The target is the beta subunit of pyruvate:ferredoxin oxidoreductase and related 2-oxoacid:ferredoxin oxidoreductases, from Gammaproteobacteria.

Target sequence, possibly a single domain: MILNVHAGEQTYSIDVPEHLLDEAEEFFSRMDEDMSRGYQMSRTWVDNPDVYMRCQIVADKLLTALESHNESLGVMMSAYLLKRMPGIRTVHLNLEGDMTEHDFDLA

Starting nanobody, numbered sequentially along the chain: QLQLVESGGGLVQAGGSLRLSCTASGSTYDMGWFRQGPGKEREFVAVIRLRRGRTYYVDSVKGRFTISRDNAKNTLYLQMNSLKSEDTAVYYCAAMKEVSIKFKYWGKGTRVTVSS

Modelled complex:
Amino acid sequence: MILNVHAGEQTYSIDVPEHLLDEAEEFFSRMDEDMSRGYQMSRTWVDNPDVYMRCQIVADKLLTALESHNESLGVMMSAYLLKRMPGIRTVHLNLEGDMTEHDFDLA
Amino acid sequence: QLQLVESGGGLVQAGGSLRLSCTASGSTYDMGWFRQGPGKEREFVAVIRLRRGRTYYVDSVKGRFTISRDNAKNTLYLQMNSLKSEDTAVYYCAAMKEVSIKFKYWGKGTRVTVSS
């Protein structure tokens, strides 16, 4: 499956093996559980992020992976987005350090 | 195992200043300060992002507190000015590593007491 990533003027296409979405479900569920205990999203403490907010948190980690050239982390964060936000086509990454500014395009 | 050690806590008069330090045993990504006042839950104080050094503060400390870091020394700072009695708390350093989805590493805390 393909996730398009827009980061400023840069555009990436991340090819995620479709079997990974199912095989990594336990890892995704653990990430959800960790975030559900409360999360500091920029200047706001969010007691229990909803699926949209969790995807913003994960998109922020995807940006980290791209900047550090960590391909496996990038594929895993992309797999999370594809699994948790069905029909997602594109993630628009905020480069200024505010994860609440990450956004998504769906089909 | 990433270890975080806070220092610089103490007793200070209201209106005074104090500087907290936190030394990390290795490289970190985002780092922050949290605090727990008497009988209260731990609350967010400030964060500094690795990305562009972006900073965020809880409203009650904006303009009074400044978070900064020295990546070469793996050290996080909190400059606390114009201290108030409500700033009395144990202050905790927290950090993420690259693969962490949350602040996973915590120091033991340093106590700050603001006397009137």
């Amino acid at each position: 499956m393909i996730l398009n990533v827009h980061a400023g003027e840069q555009t990436y296409s991340i090819d995620v093996p479709e079997h990974l979405l199912d095989e990594a479900e336990e890892f995704f569920s653990r990430m959800d559980e960790d975030m559900s205990r409360g999360y500091q999203m920029s200047r706001t403490w969010v007691d229990n992020p909803d699926v949209y907010m969790r995807c913003q948190i994960v998109a922020d980690k995807l940006l980290t992976a791209l900047e550090s050239h960590n391909e496996s982390l990038g594929v895993m964060m992309s797999a999370y987005l594809l699994k948790r936000m069905p029909g997602i086509r594109t993630v628009h990454l905020n480069l200024e350090g505010d994860m609440t500014e990450h956004d998504f395009d769906l089909a | 195992q990433l270890q975080l050690v806070e220092s610089g806590g103490g007793l200070v008069q209201a209106g005074g200043s104090l500087r907290l330090s936190c030394t990390a045993s290795g490289s970190t990504y985002d780092m922050g300060w949290f605090r727990q006042g008497p009988g209260k839950e731990r609350e967010f104080v400030a964060v500094i992002r690795l990305r562009r050094g972006r900073t965020y503060y809880v409203d009650s400390v904006k303009g009074r507190f400044t978070i900064s870091r020295d990546n070469a020394k793996n050290t996080l700072y909190l400059q606390m000015n114009s201290l108030k009695s409500e700033d009395t708390a144990v202050y905790y350093c927290a950090a993420m590593k690259e693969v962490s989805i949350k602040f996973k590493y915590w120091g033991k805390g340093t106590r700050v007491t603001v006397s009137s």

All structures and binding outcomes here are computed predictions, not measurements.

Introduce I101->L/K102->A and what you get is a decline in predicted binding. In the starting binder's CDR3, I101 nestles among target helix residues M31, M35, I57 and V58, while K102 forms a salt bridge with target D34. Leucine branches differently from isoleucine and alanine drops the charge, and together they leave no reliable model of the complex. Either mutation could be responsible. The starting sequence remains the baseline.

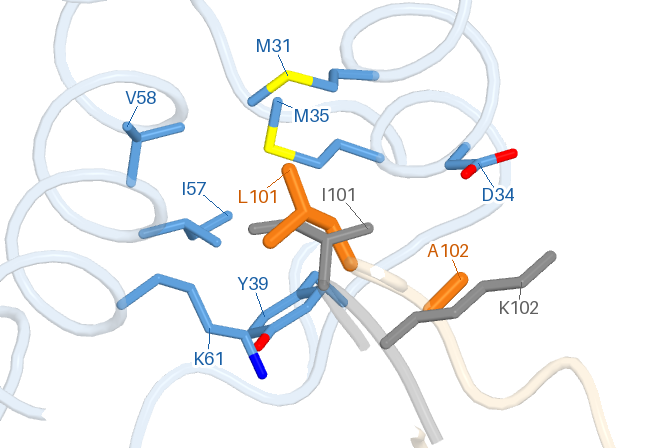
I101->L/K102->A near target M31, D34, M35, I57 and V58, with old side chains gray, new ones orange and target residues blue. The close-ups each come from a single predicted structure, whose polar contacts are dashed; the text counts only contacts that most of the models share.

Checked in silico, R54->N looks like a major downgrade. The binder's R54, in CDR2, lies against G97 in a target loop, and the asparagine candidate cannot be placed with confidence. A shorter, neutral side chain may fail to reach that loop, though such a modest contact hardly explains so large a loss.

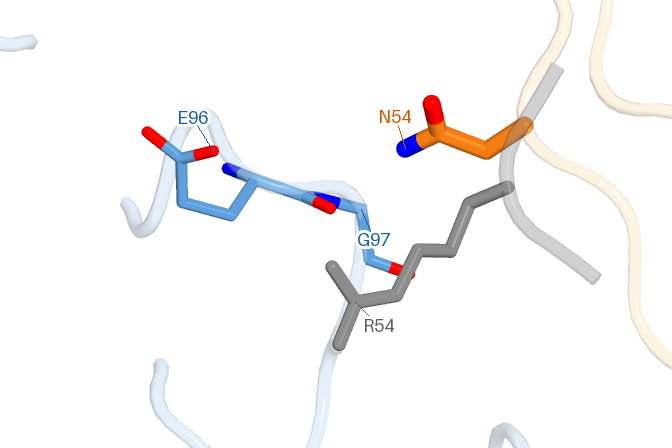
R54->N beside target E96 and G97.

With Y56->I, the binder is predicted to hold the target less tightly. Its Y56 rests against target S42 and R43 and hydrogen bonds to the backbone of target G97, linking separate loops. Isoleucine has neither the flat ring nor the hydroxyl, which may be why no dependable binding mode emerges.

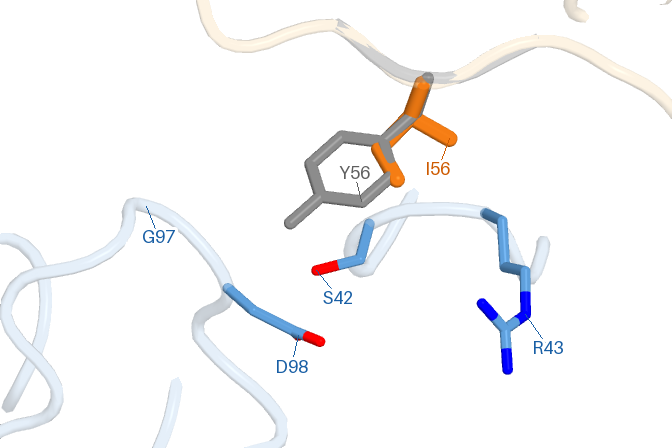
Y56->I laid onto the baseline pose, near target S42, R43, G97 and D98.

Introduce K102->G and predicted binding improves, making this candidate the baseline. The lysine's salt bridge to target D34 goes, as does its proximity to the like-charged target R37. The binder's K104 now pairs with D34, and G102 takes over the backbone hydrogen bond to target Y39 from binder I101, which trades target I57 and V58 for K61. Glycine's flexibility plausibly permits this rearrangement.

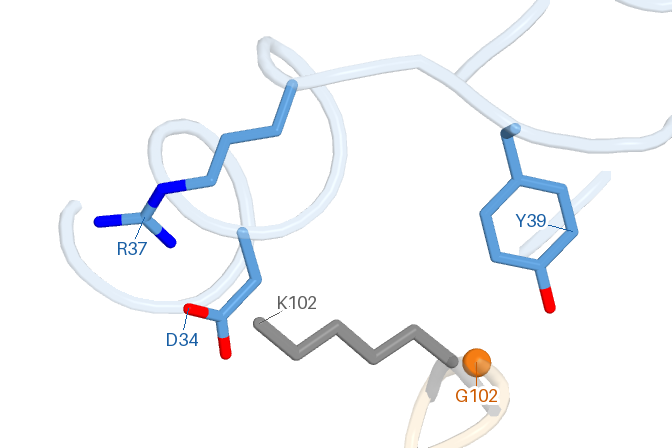
K102->G with target D34, R37 and Y39.

Checked computationally, E98->S looks like a steep downgrade. The binder's E98, in CDR3, hydrogen bonds to target S68 and N70 while its backbone bonds to target K61. Serine can hydrogen bond too, but is uncharged and probably too short to span the gap. The modelled complex is too uncertain to read.

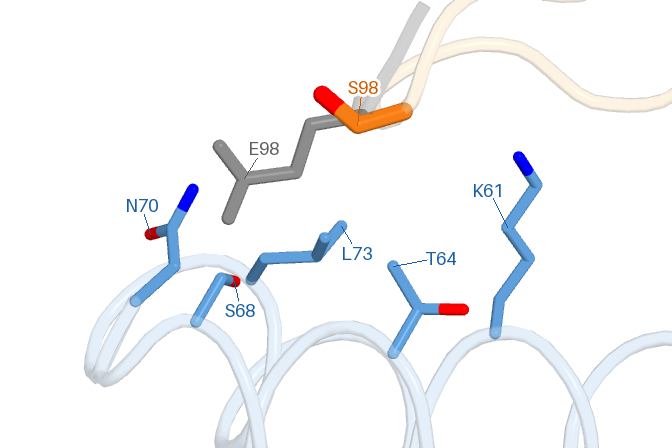
E98->S among target K61, T64, S68, N70 and L73.

With G102->P, the binder is expected to bind far less tightly. Its G102 makes a backbone hydrogen bond to Y39 on a target strand, whereas the proline candidate has no trustworthy placement. Proline lacks an amide hydrogen and restricts the backbone, so it likely disrupts the way CDR3 meets that strand.

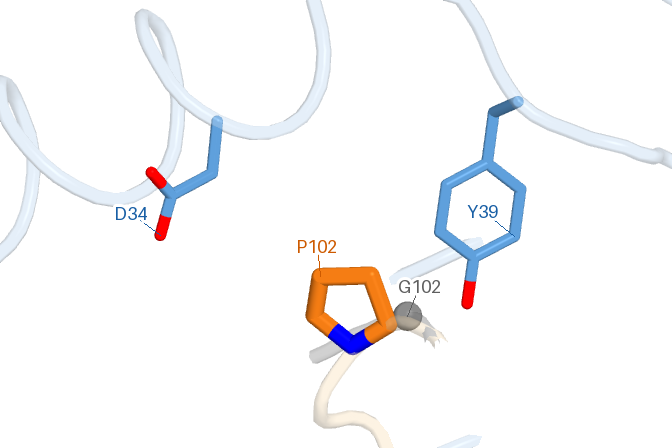
G102->P superimposed on the baseline pose, with target D34 and Y39.

Put in R52->F and you get weaker predicted binding. The binder's R52 lies along target E96, forms a salt bridge with it and hydrogen bonds to the backbone of target L95. Phenylalanine only grazes target E67, and binder R49 also loses its bond to the target G97 backbone. An acidic loop with accessible backbone seems a poor match for a ring that offers no charge or hydrogen bond donor.

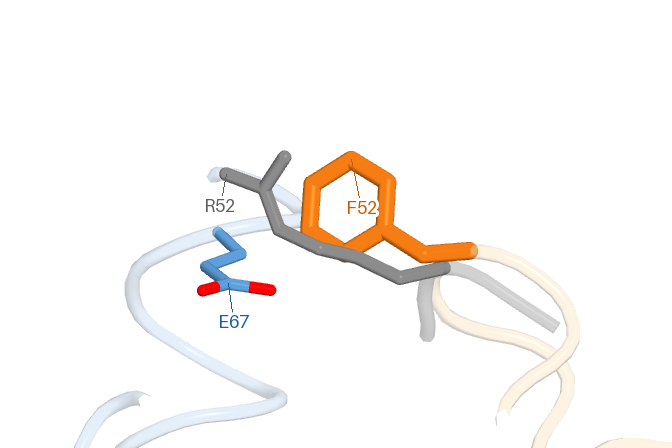
R52->F near target E67, with the old binder laid onto the new pose.

In silico, Y56->H comes out as a severe downgrade. No convincing complex replaces the one in which the binder's tyrosine touches target S42 and R43 and bonds to G97. Histidine is aromatic and polar but shorter. Taken with the isoleucine result, this suggests that the site needs tyrosine's full reach, with a hydroxyl at the tip.

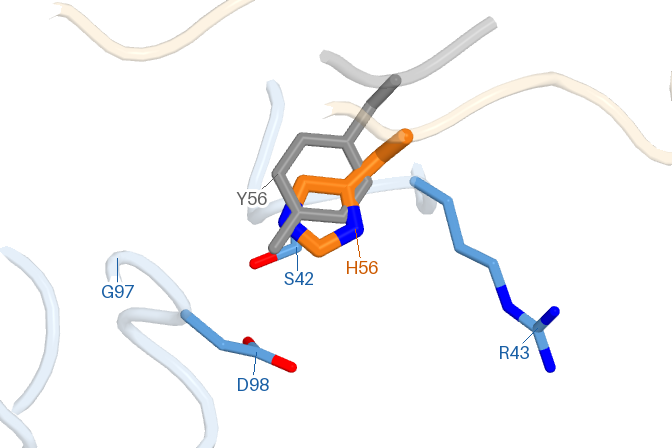
Y56->H alongside target S42, R43, G97 and D98.

With E98->D, the modelled binder grips the target much less tightly. Aspartate keeps the charge but is a methylene shorter than the glutamate that reaches target S68 and N70. Its own contacts cannot be assigned reliably, but charge alone appears insufficient here.

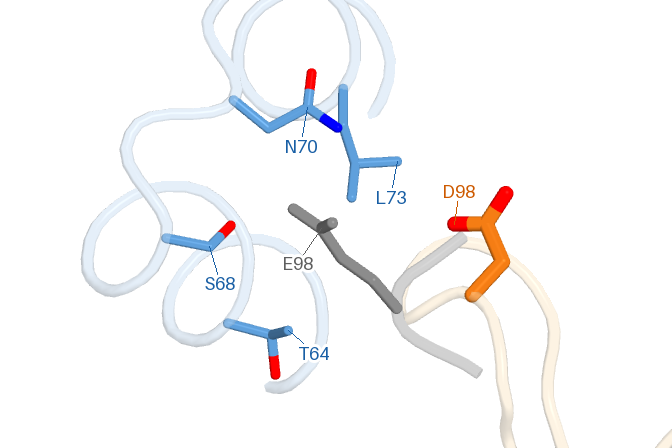
E98->D overlaid on the baseline pose, near target T64, S68, N70 and L73.

Introduce L50->S/K97->T and what you get is better predicted binding, so both mutations join K102->G in the baseline. Binder position 50 has no consistent target contact before or after, and position 97 keeps its backbone hydrogen bond to target K61. The contacts therefore don't explain the gain. Altered loop shape or less positive charge near K61 might contribute, but neither mutation is tested alone.

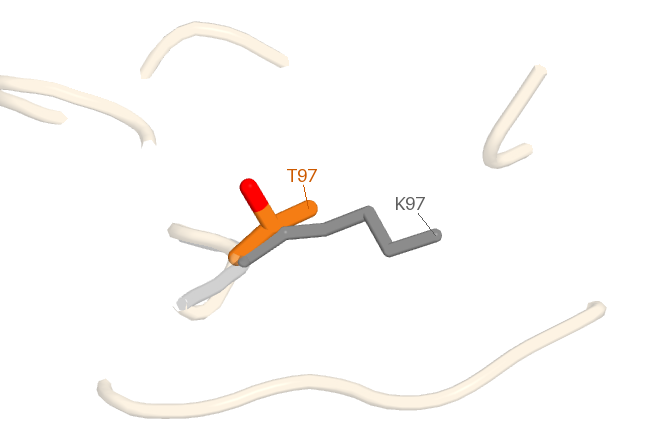
K97->T, with no target residue close enough to be drawn.

Checked in silico on this baseline, E98->D looks like a downgrade. This time the complex can be read: the binder's D98 keeps the backbone bond to target K61 but loses the hydrogen bonds to target S68 and N70. The penalty is smaller than before, and the missing bonds support the idea that aspartate falls short.

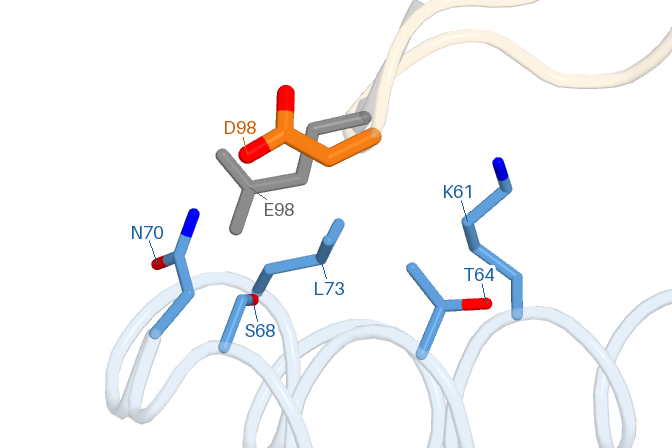
E98->D with target K61, T64, S68, N70 and L73.

With R49->I/V99->Y, the binder appears to bind less tightly in the prediction. Its R49 gives up a salt bridge to target D60 and a bond to the target G97 backbone, and isoleucine leans on target Q40 instead. Binder V99 only brushes target K61, N70 and L73, whereas tyrosine hydrogen bonds to N70. Nearby, binder R51 loses its hold on target L63 and T64. The CDR2 losses may outweigh the new contacts, but the mutations' effects cannot be separated.

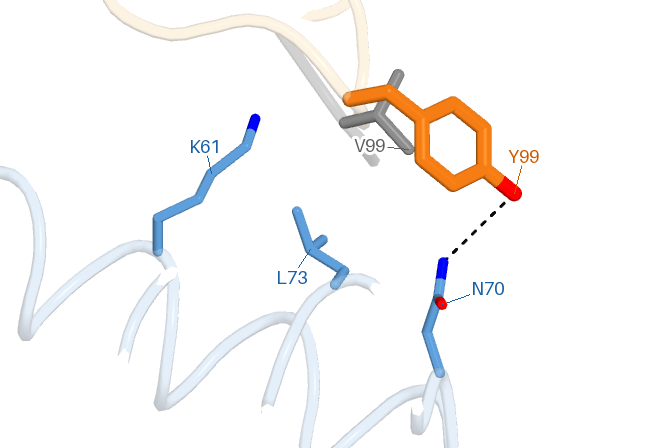
V99->Y beside target K61, N70 and L73.

Introduce G102->K and you get a large improvement in predicted binding, which makes this the baseline. The restored lysine lies against target D34 and forms a salt bridge with it. Binder I101 leaves target K61 and regains target I57 and the backbone bond to Y39, while binder F44 picks up target W45. Since glycine beats lysine in the starting sequence, the preference here seems to depend on L50->S/K97->T, though the contacts don't show why.

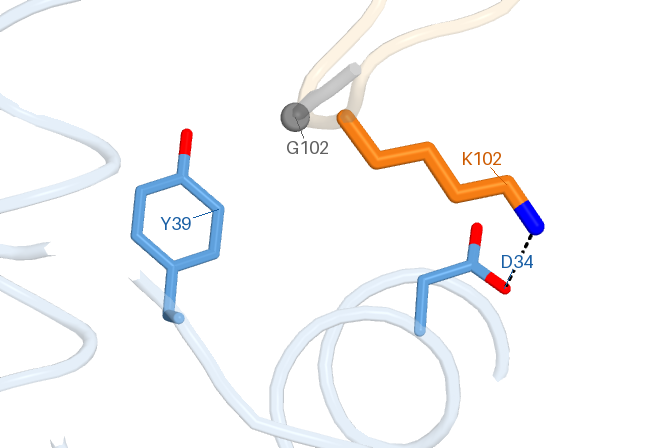
G102->K next to target D34 and Y39.

Checked computationally, E98->Q looks like a step down. The binder's glutamine preserves the backbone bond to target K61 and the hydrogen bonds to target S68 and N70, but no longer sits snugly against N70. Its length is about the same as glutamate's, so the carboxylate's charge or precise fit probably matters as well as reach.

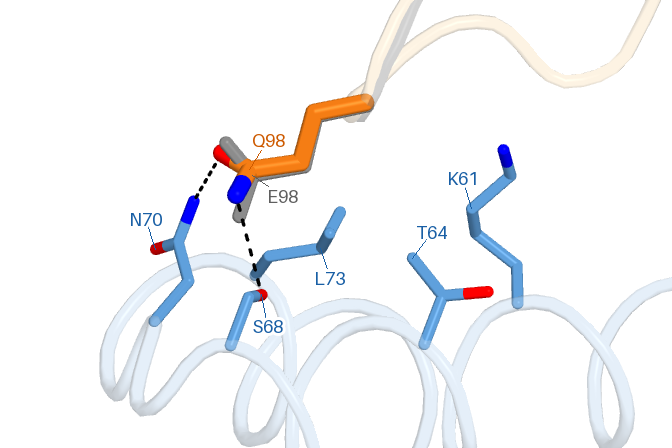
E98->Q among target K61, T64, S68, N70 and L73.

With R51->H/I101->F, predicted binding is far weaker. The binder's R51 forms salt bridges with target D60 and E67, hydrogen bonds to T64 and lies against L63, L95 and G97. Histidine is unlikely to cover that span, and phenylalanine may crowd the hydrophobic patch that binder I101 occupies. Without a credible bound structure, neither mutation can be singled out.

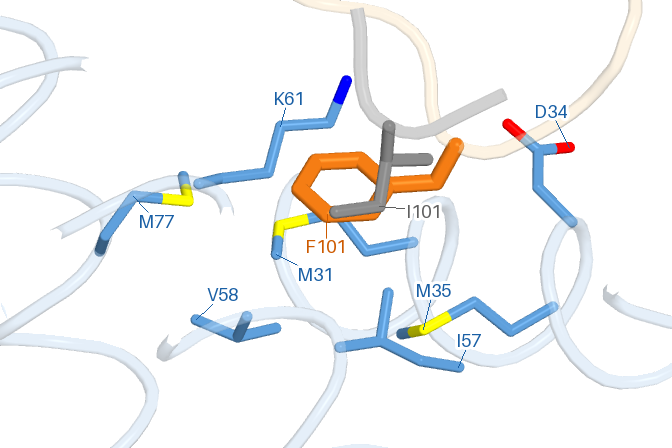
I101->F amid target M31, M35, I57, V58, K61 and M77.

Introduce R51->G and what you get is a sharp decline in computed binding. The arginine's network disappears, glycine merely skims target E67 and S68, and the binder shifts. Its R52 now pairs with target E67, while R52 and R49 lose their bonds to the target backbone at L95 and G97, respectively. This suggests that R51 also holds its neighbors in register.

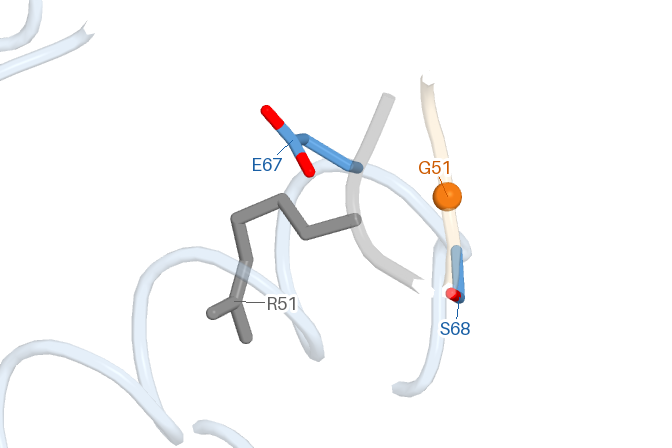
R51->G near target E67 and S68, with the old binder superimposed on the new pose.

In silico, R51->I reads as a downgrade. Isoleucine retains contact with target L63 and G97, but loses L95, the salt bridges to D60 and E67, and the hydrogen bond to T64. Binder F44 also parts from target W45. The milder loss compared with glycine suggests that nonpolar bulk does part of arginine's job and the charged tip adds more.

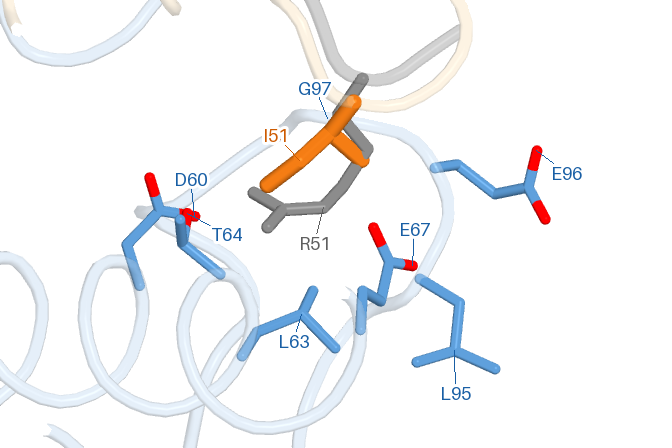
R51->I with target D60, L63, T64, E67, L95 and G97.

With R52->M, the binder is predicted to bind less tightly. Methionine still lies along target E96, but makes neither the salt bridge nor the bond to the target L95 backbone. Binder R51 also loses its links to target D60 and T64. As with phenylalanine, removing this arginine seems to unsettle neighboring polar contacts.

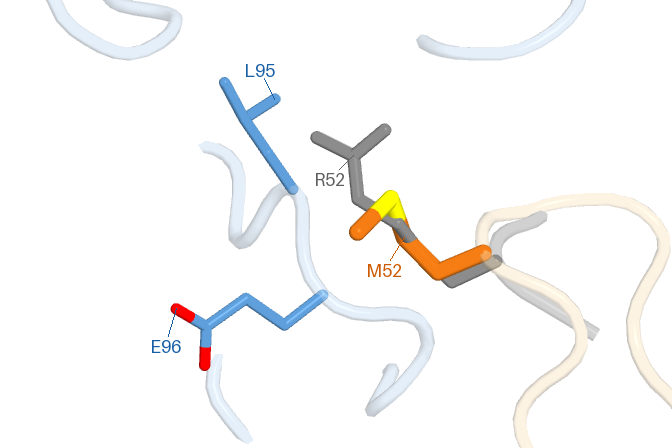
R52->M beside target L95 and E96.

The best candidate overall is the starting nanobody with L50->S/K97->T, with position 102 back at lysine. It is predicted to bind far better than the start, through a confidently modelled interface.

Final sequence: QLQLVESGGGLVQAGGSLRLSCTASGSTYDMGWFRQGPGKEREFVAVIRSRRGRTYYVDSVKGRFTISRDNAKNTLYLQMNSLKSEDTAVYYCAAMTEVSIKFKYWGKGTRVTVSS

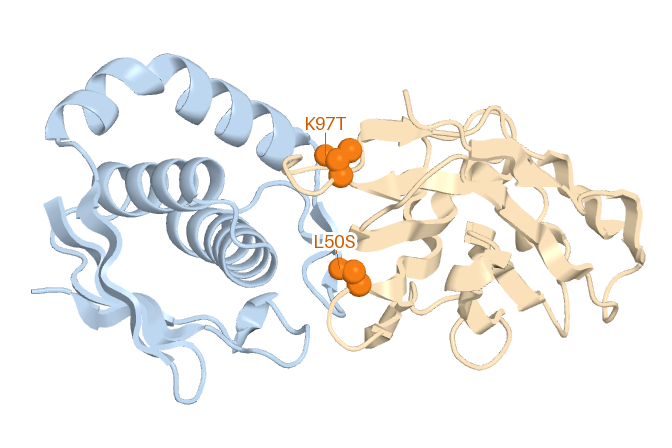
The whole final complex, with the target pale blue, the binder pale orange and side chains that differ from the start as orange spheres.

The predictions favor a binder that brings CDR2 arginines to the target's acidic helix face and adjoining loop. Binder R51 spans target D60 and E67, and binder R52 pairs with target E96. Binder R54 meets the loop at target E96 and G97, while binder R49, never mutated alone, pairs with target D60. Tyrosine is preferred at binder position 56, between the target's S42 and G97 loops, and framework F34 and F44 add aromatic contact with target W45.

In CDR3, they favor glutamate at 98 to reach target S68 and N70, and a backbone that can hydrogen bond to target K61 and Y39. Isoleucine at 101 fits the target's hydrophobic patch, although its replacements come only in double mutations. Serine at 50 and threonine at 97 are favored as a pair, and with them in place, so is lysine at 102 facing target D34.

They disfavor proline at binder position 102, shortening or neutralizing E98, replacing Y56 with histidine or isoleucine, and trading the CDR2 arginines for small or hydrophobic residues.